# Reshaping a nanobody against a DUF3168 protein

The target was a DUF3168 domain-containing protein from Lactobacillaceae. The site lay across several of its beta strands, with neighbouring loops and part of a helix at the edges, and it mixed acidic, polar and hydrophobic side chains.

Target sequence: MPDQELFDRLYQLAQQLGYRVYDHLPMESEPVDYPFVVISDVTLVPATYKDSLGGHFTIDLHVWASGDNRYLVAQIINGLSRLGRGLFLTPHFRFQGRPGANQQQILVDQSVPDTVLMHGVLTLTYDLC

Starting nanobody: QVQLVESGGGLVRPGGSLRLSCAASGSSSRFDIMGWYRQAPGKQRELVARIKFTGITDYADSVKGRFTISRDNAKNAVYLQMNSLKPEDTAVYYCNAKGPGRRGRDYWGQGTQVTVSS

All structures and changes in binding described here were predicted by computer, not measured. Residues are numbered sequentially along each chain rather than by an antibody scheme. A script made each candidate by mutating the parent sequence, meaning the best design up to that point.

## CDR3 and CDR1 along the target's strands and loops

Once G101Y was made, the predicted interaction with the target was severely undermined. In the starting nanobody, Gly101 of CDR3 hydrogen-bonded through its backbone to the target's Ser40. With tyrosine there, no reliable binding pose emerged. Glycine fits tight spaces and allows unusual backbone angles, and a bulky ring may have been incompatible with either need.

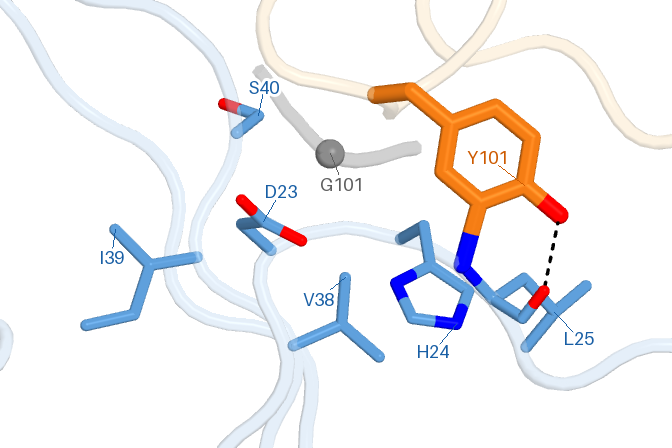
G101Y near the target's Asp23, Val38 and Ser40, with the old side chain in gray, the new one in orange and target residues in blue. Each close-up shows one of several predicted models, with close polar atoms joined by dashes; the description keeps to bonds found in a majority of the models.

The R30Y mutation sharply compromised predicted affinity. Arg30, in CDR1, had formed a salt bridge with the target's Asp109, hydrogen-bonded to its Val108 backbone and rested against its Trp64 and His119. The tyrosine variant could not be placed with confidence, plausibly because it lacked arginine's charge and flexible reach.

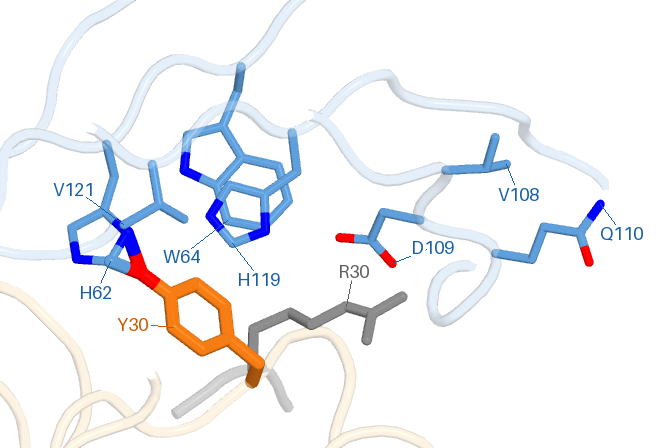
R30Y among the target's Trp64, Val108, Asp109 and His119.

S27I was likely a wash. The binder's Ser27, also in CDR1, only grazed the target's Ser111, and isoleucine merely brushed that residue and Glu28. Elsewhere, the binder's Arg103 lost a hydrogen bond to the target's His24. Position 27 seemed too peripheral to matter much, and the starting design remained the parent sequence.

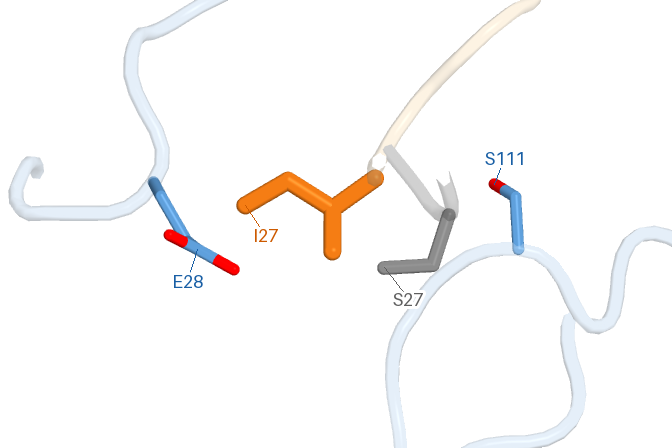
S27I beside the target's Glu28 and Ser111.

## CDR2 and the glutamine-rich strand

Once T54L was made, the modelled interaction was strengthened. Thr54 in CDR2 had lain against the target's Gln103, Gln104 and Val121 and hydrogen-bonded to its Thr123. Leucine gave up that bond but kept the packing and extended it to Gln105. Glutamines have nonpolar stems beneath their polar tips, which may explain why a larger hydrophobic side chain suited this patch.

Other contacts shifted too. The binder's Phe53 and Asn73 let go of the target's Gln105, while its Arg30, Ile56 and Arg103 gained contacts with the target's Ser111, Thr58 and Asp23, respectively. T54L was carried into the parent sequence.

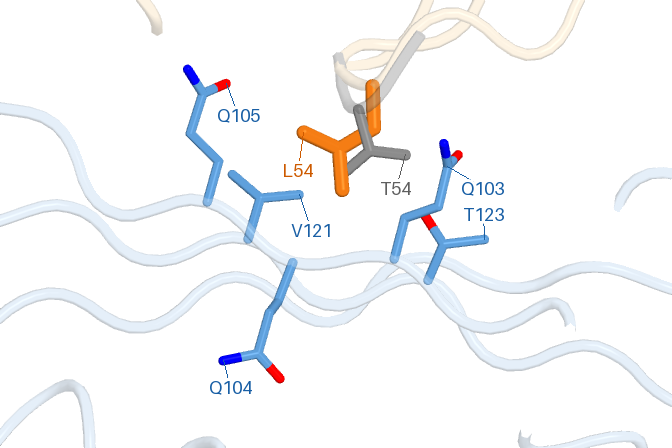
T54L with the target's Gln103, Gln104, Gln105, Val121 and Thr123.

## Around the target's Ser40, Asp60 and Ser111

The G101N mutation badly compromised expected affinity. The parent's Gly101 bonded through its backbone to the target's Ser40, whereas the asparagine variant yielded no trustworthy pose. Asparagine is much smaller than tyrosine, so the two results together suggested that this position needed glycine's minimal size or its flexibility.

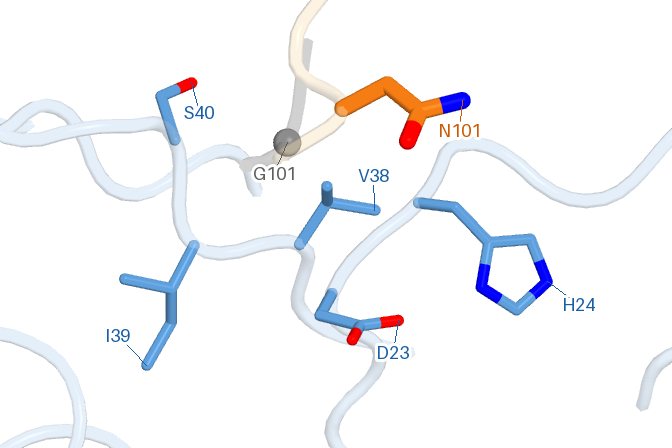
G101N near the target's Asp23, His24, Val38, Ile39 and Ser40.

K52I was likely a major setback. Lys52 in CDR2 had made a salt bridge with the target's Asp60, hydrogen-bonded to its Thr58 and leaned on its Thr43. With isoleucine, the complex could not be modelled convincingly. A branched hydrocarbon can supply neither polar interaction, which probably left the aspartate without a partner.

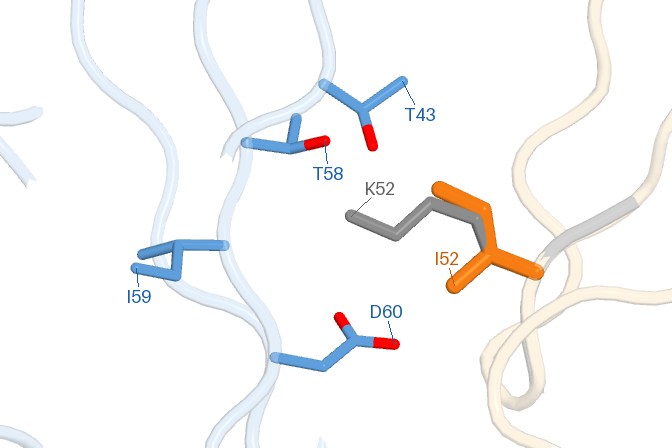
K52I, laid onto the parent's pose, with the target's Thr43, Thr58 and Asp60.

Once S28A was made, the predicted interaction stayed much as in the parent sequence. The binder's Ser28 in CDR1 only skimmed the target's Ser111, and alanine made no lasting contact. The hydroxyl apparently contributed little, and the mutation was not kept.

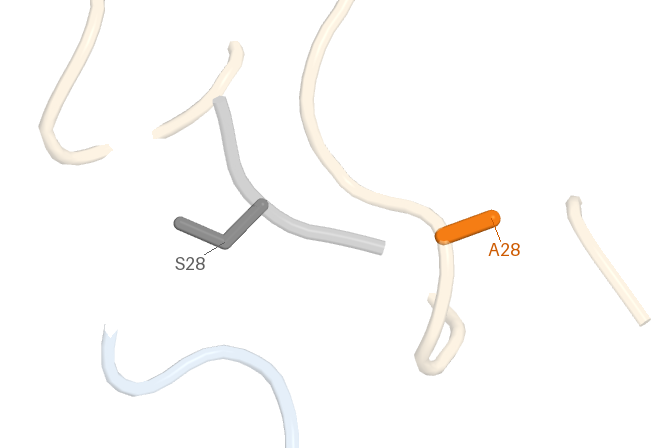
S28A, with the old binder laid onto the new pose and no target residue close enough to draw.

The K52S mutation compromised computed affinity. Where the binder's lysine had engaged the target's Thr43, Thr58 and Asp60, serine scarcely reached Asp60. The binder's Leu54 also lost its packing against the target's Gln105, and its Arg102 lost a backbone hydrogen bond to the target's Ile39. Polarity alone seemed a poor substitute for length and positive charge.

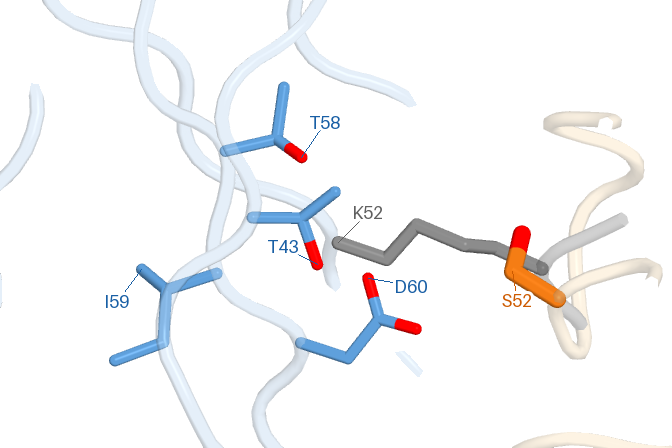
K52S opposite the target's Thr43, Thr58 and Asp60.

## CDR3's arginines and the edge of CDR1

R103N probably made little difference. Arg103 in CDR3 had held the target's Asp23 through a salt bridge and a backbone hydrogen bond, bonded to its His24 and packed against both. Asparagine maintained none of this. The binder's Arg102 gained a salt bridge to the target's Asp8, which may have compensated, but lost its backbone bond to Ile39, and the binder's Pro100 slipped off the target's Trp64. The contacts did not fully explain the neutral result, and the parent sequence kept Arg103.

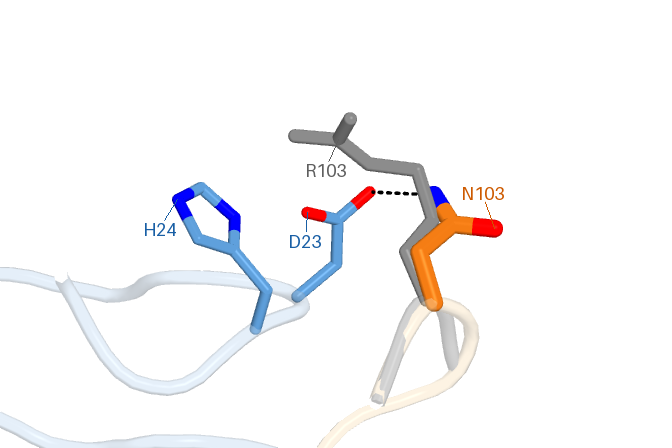
R103N next to the target's Asp23 and His24.

Once S29G was made, the modelled interaction was essentially preserved. The binder's Ser29 had no persistent contact, and glycine only just met the target's Ser111, which lost its hydrogen bond to the binder's Arg30. Removing an apparently idle side chain changed little, and the mutation was set aside.

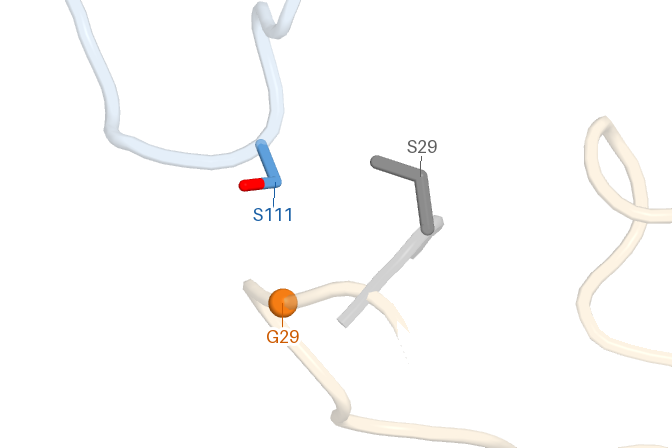
S29G near the target's Ser111, with the old binder laid onto the new pose.

The R102L mutation greatly compromised predicted affinity. Arg102 in CDR3 had packed against the target's Phe7 and Asp41, formed a salt bridge with that aspartate and hydrogen-bonded to its Gln4. Its backbone also paired with those of the target's Asp23 and Ile39. The leucine variant found no dependable pose, suggesting that hydrophobic bulk could not replace this charged anchor.

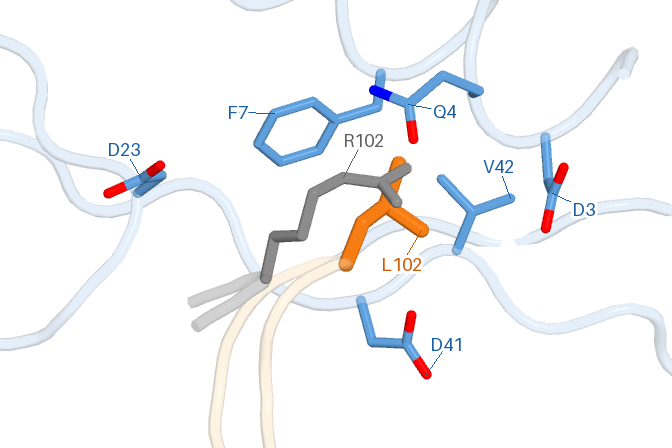
R102L among the target's Gln4, Phe7, Asp23 and Asp41.

## The target's Asp60 and the surface facing CDR1

K52N was likely a severe setback. The contacts of the binder's Lys52 with the target's Thr43, Thr58 and Asp60 gave way to a complex too uncertain to interpret. Asparagine can form hydrogen bonds, but like isoleucine and serine it is uncharged and shorter than lysine. All three results pointed to a need for a positive charge within reach of Asp60.

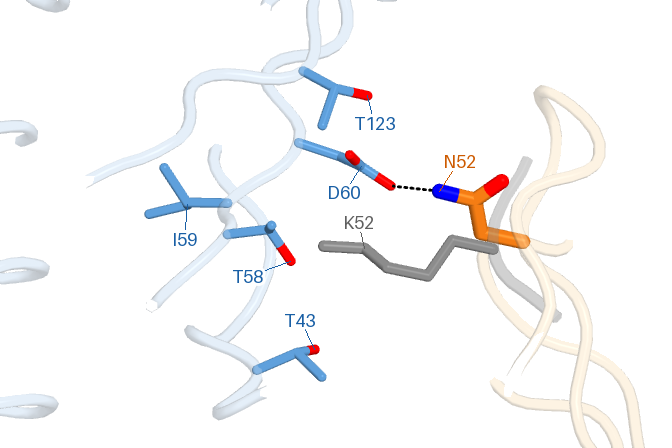
K52N with the target's Thr43, Thr58, Asp60 and Thr123.

Once S29R was made, the computed interaction remained on a par with the parent's. Unlike the binder's Ser29, arginine reached the target, lying against its Leu25 and Glu28 and hydrogen-bonding to its Pro26 backbone. The binder's Arg30 moved from the target's Leu25 and Ser111 to its Leu107 and Val108, while the backbone of the binder's Ser28 picked up Ser111. The cost of immobilising and partly desolvating an arginine may have cancelled the gains, and the mutation was not adopted.

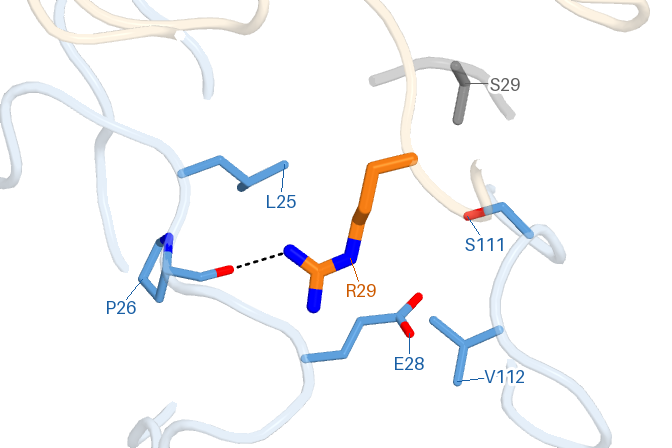
S29R near the target's Leu25, Pro26 and Glu28, with the old binder laid onto the new pose.

The D32E mutation compromised modelled affinity. Asp32 in CDR1 hydrogen-bonded to the target's Ser40 and His62 despite sitting near the similarly charged Asp60. Glutamate kept those bonds, but its longer side chain pressed against Asp60, probably increasing the repulsion. The binder's Ile56, Arg102 and Arg103 also lost contacts with the target's Thr58, Ile39 and Asp23, respectively.

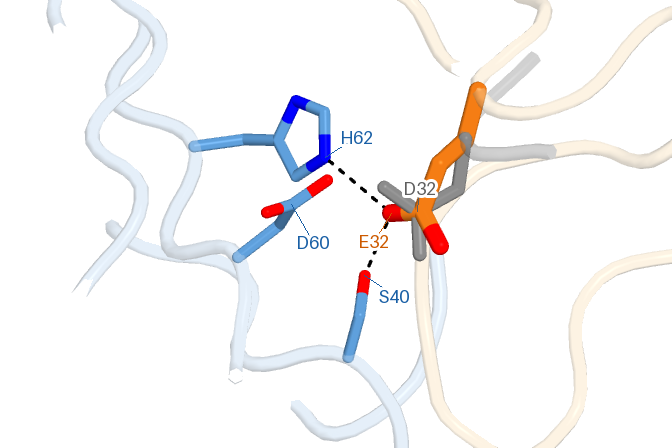
D32E beside the target's Ser40, Asp60 and His62.

R30F was likely a step backward. In this parent sequence, the binder's Arg30 formed a salt bridge with the target's Asp109, bonded to its Ser111 and touched its Leu25. Phenylalanine settled only against the target's His119, and the binder's Lys52 lost its packing with the target's Thr43. As with tyrosine, an aromatic ring seemed unable to stand in for arginine's polar contacts.

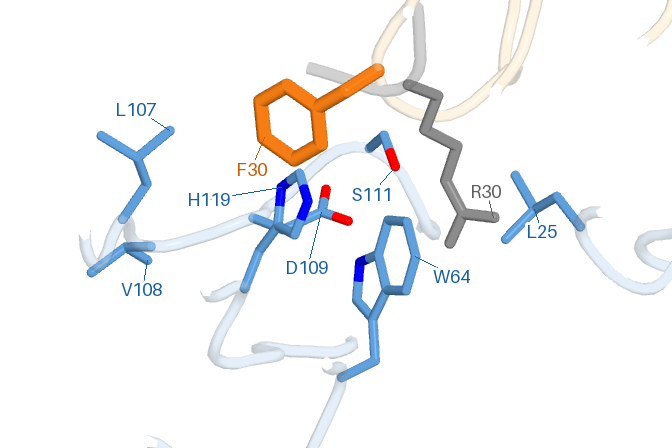
R30F among the target's Leu25, Asp109, Ser111 and His119.

## The surface around the target's Trp64

Once S29Y was made, the predicted interaction was strengthened. Where the binder's Ser29 had lacked a stable partner, tyrosine nestled against the target's Leu25, Phe36, Trp64, Val112 and Leu117 and hydrogen-bonded to its Tyr34. The binder's Arg30 traded the target's Leu25 and Ser111 for its Leu107, His119 and Val108 backbone. A similar shift had accompanied the neutral S29R, so the benefit more plausibly came from the ring filling a hydrophobic patch that neither glycine nor arginine had fully engaged. S29Y joined T54L in the parent sequence.

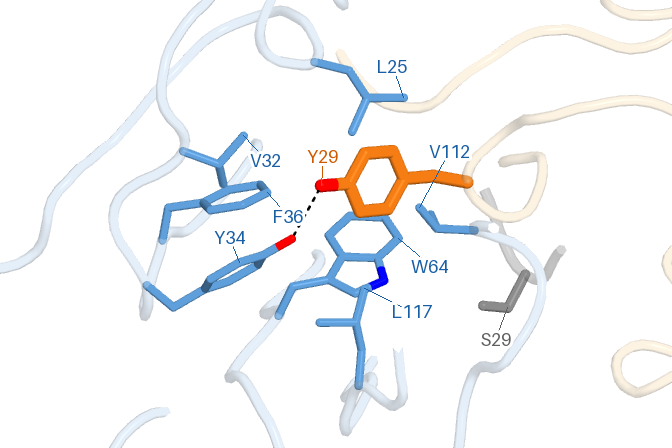
S29Y among the target's Leu25, Tyr34, Phe36, Trp64, Val112 and Leu117, with the old binder laid onto the new pose.

The P100I mutation boosted expected affinity. Pro100 in CDR3 had contacted the target's Leu25, Val38, His62 and Trp64, and isoleucine retained all but Leu25. The binder's Asp58 gained packing against the target's Pro46, while its Arg30 lost packing with the target's His119 and its Lys52 lost a hydrogen bond to the target's Thr43. These changes did not clearly explain the gain, though isoleucine may have fitted more snugly or freed the loop from proline's constraint. The mutation was kept.

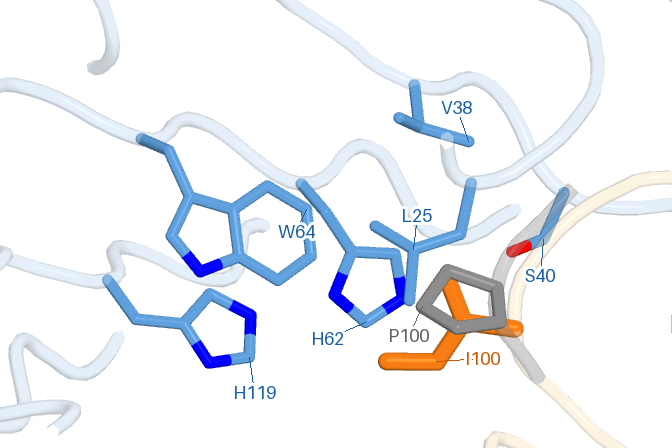
P100I with the target's Leu25, Val38, His62 and Trp64.

## The whole interface

The best design carried S29Y+T54L+P100I. It was predicted to bind far better than the starting nanobody, with moderate confidence in the modelled interface.

Final sequence: QVQLVESGGGLVRPGGSLRLSCAASGSSYRFDIMGWYRQAPGKQRELVARIKFLGITDYADSVKGRFTISRDNAKNAVYLQMNSLKPEDTAVYYCNAKGIGRRGRDYWGQGTQVTVSS

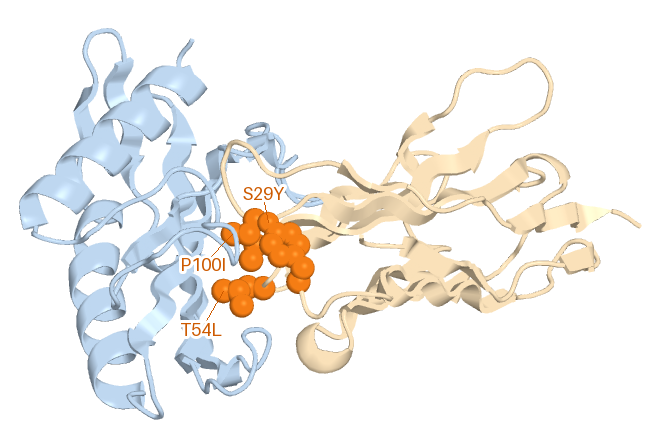
The final complex, with the target in pale blue, the binder in pale orange and the side chains changed by S29Y+T54L+P100I as orange spheres.

The predictions favored long, positively charged side chains facing the target's acidic residues: the binder's Lys52 at Asp60, its Arg102 at Asp41 and Asp8, and its Arg30 near Asp109. Every uncharged replacement tried at those positions fared worse. They also favored glycine at binder position 101, and aspartate over the longer glutamate at 32, both bonding to the target's Ser40.

Around these anchors, the models preferred hydrophobic packing. The binder's Leu54 suited the target's glutamine-rich strand, alongside the binder's untested Phe53 and Ile56, and its Ile100 suited the target's Val38, His62 and Trp64. Tyrosine was the best residue tried at binder position 29, although its contacts did not appear in the final modelled interface, leaving its exact role less certain. Binder positions 27, 28 and 103 tolerated their substitutions without benefit.

On these predictions, a binder for this site should pair its charged anchors with hydrophobic or aromatic side chains at 29, 54 and 100. It should avoid losing the positive charge at 30, 52 or 102, adding a side chain at 101, or pushing an acidic group closer to the target's Asp60.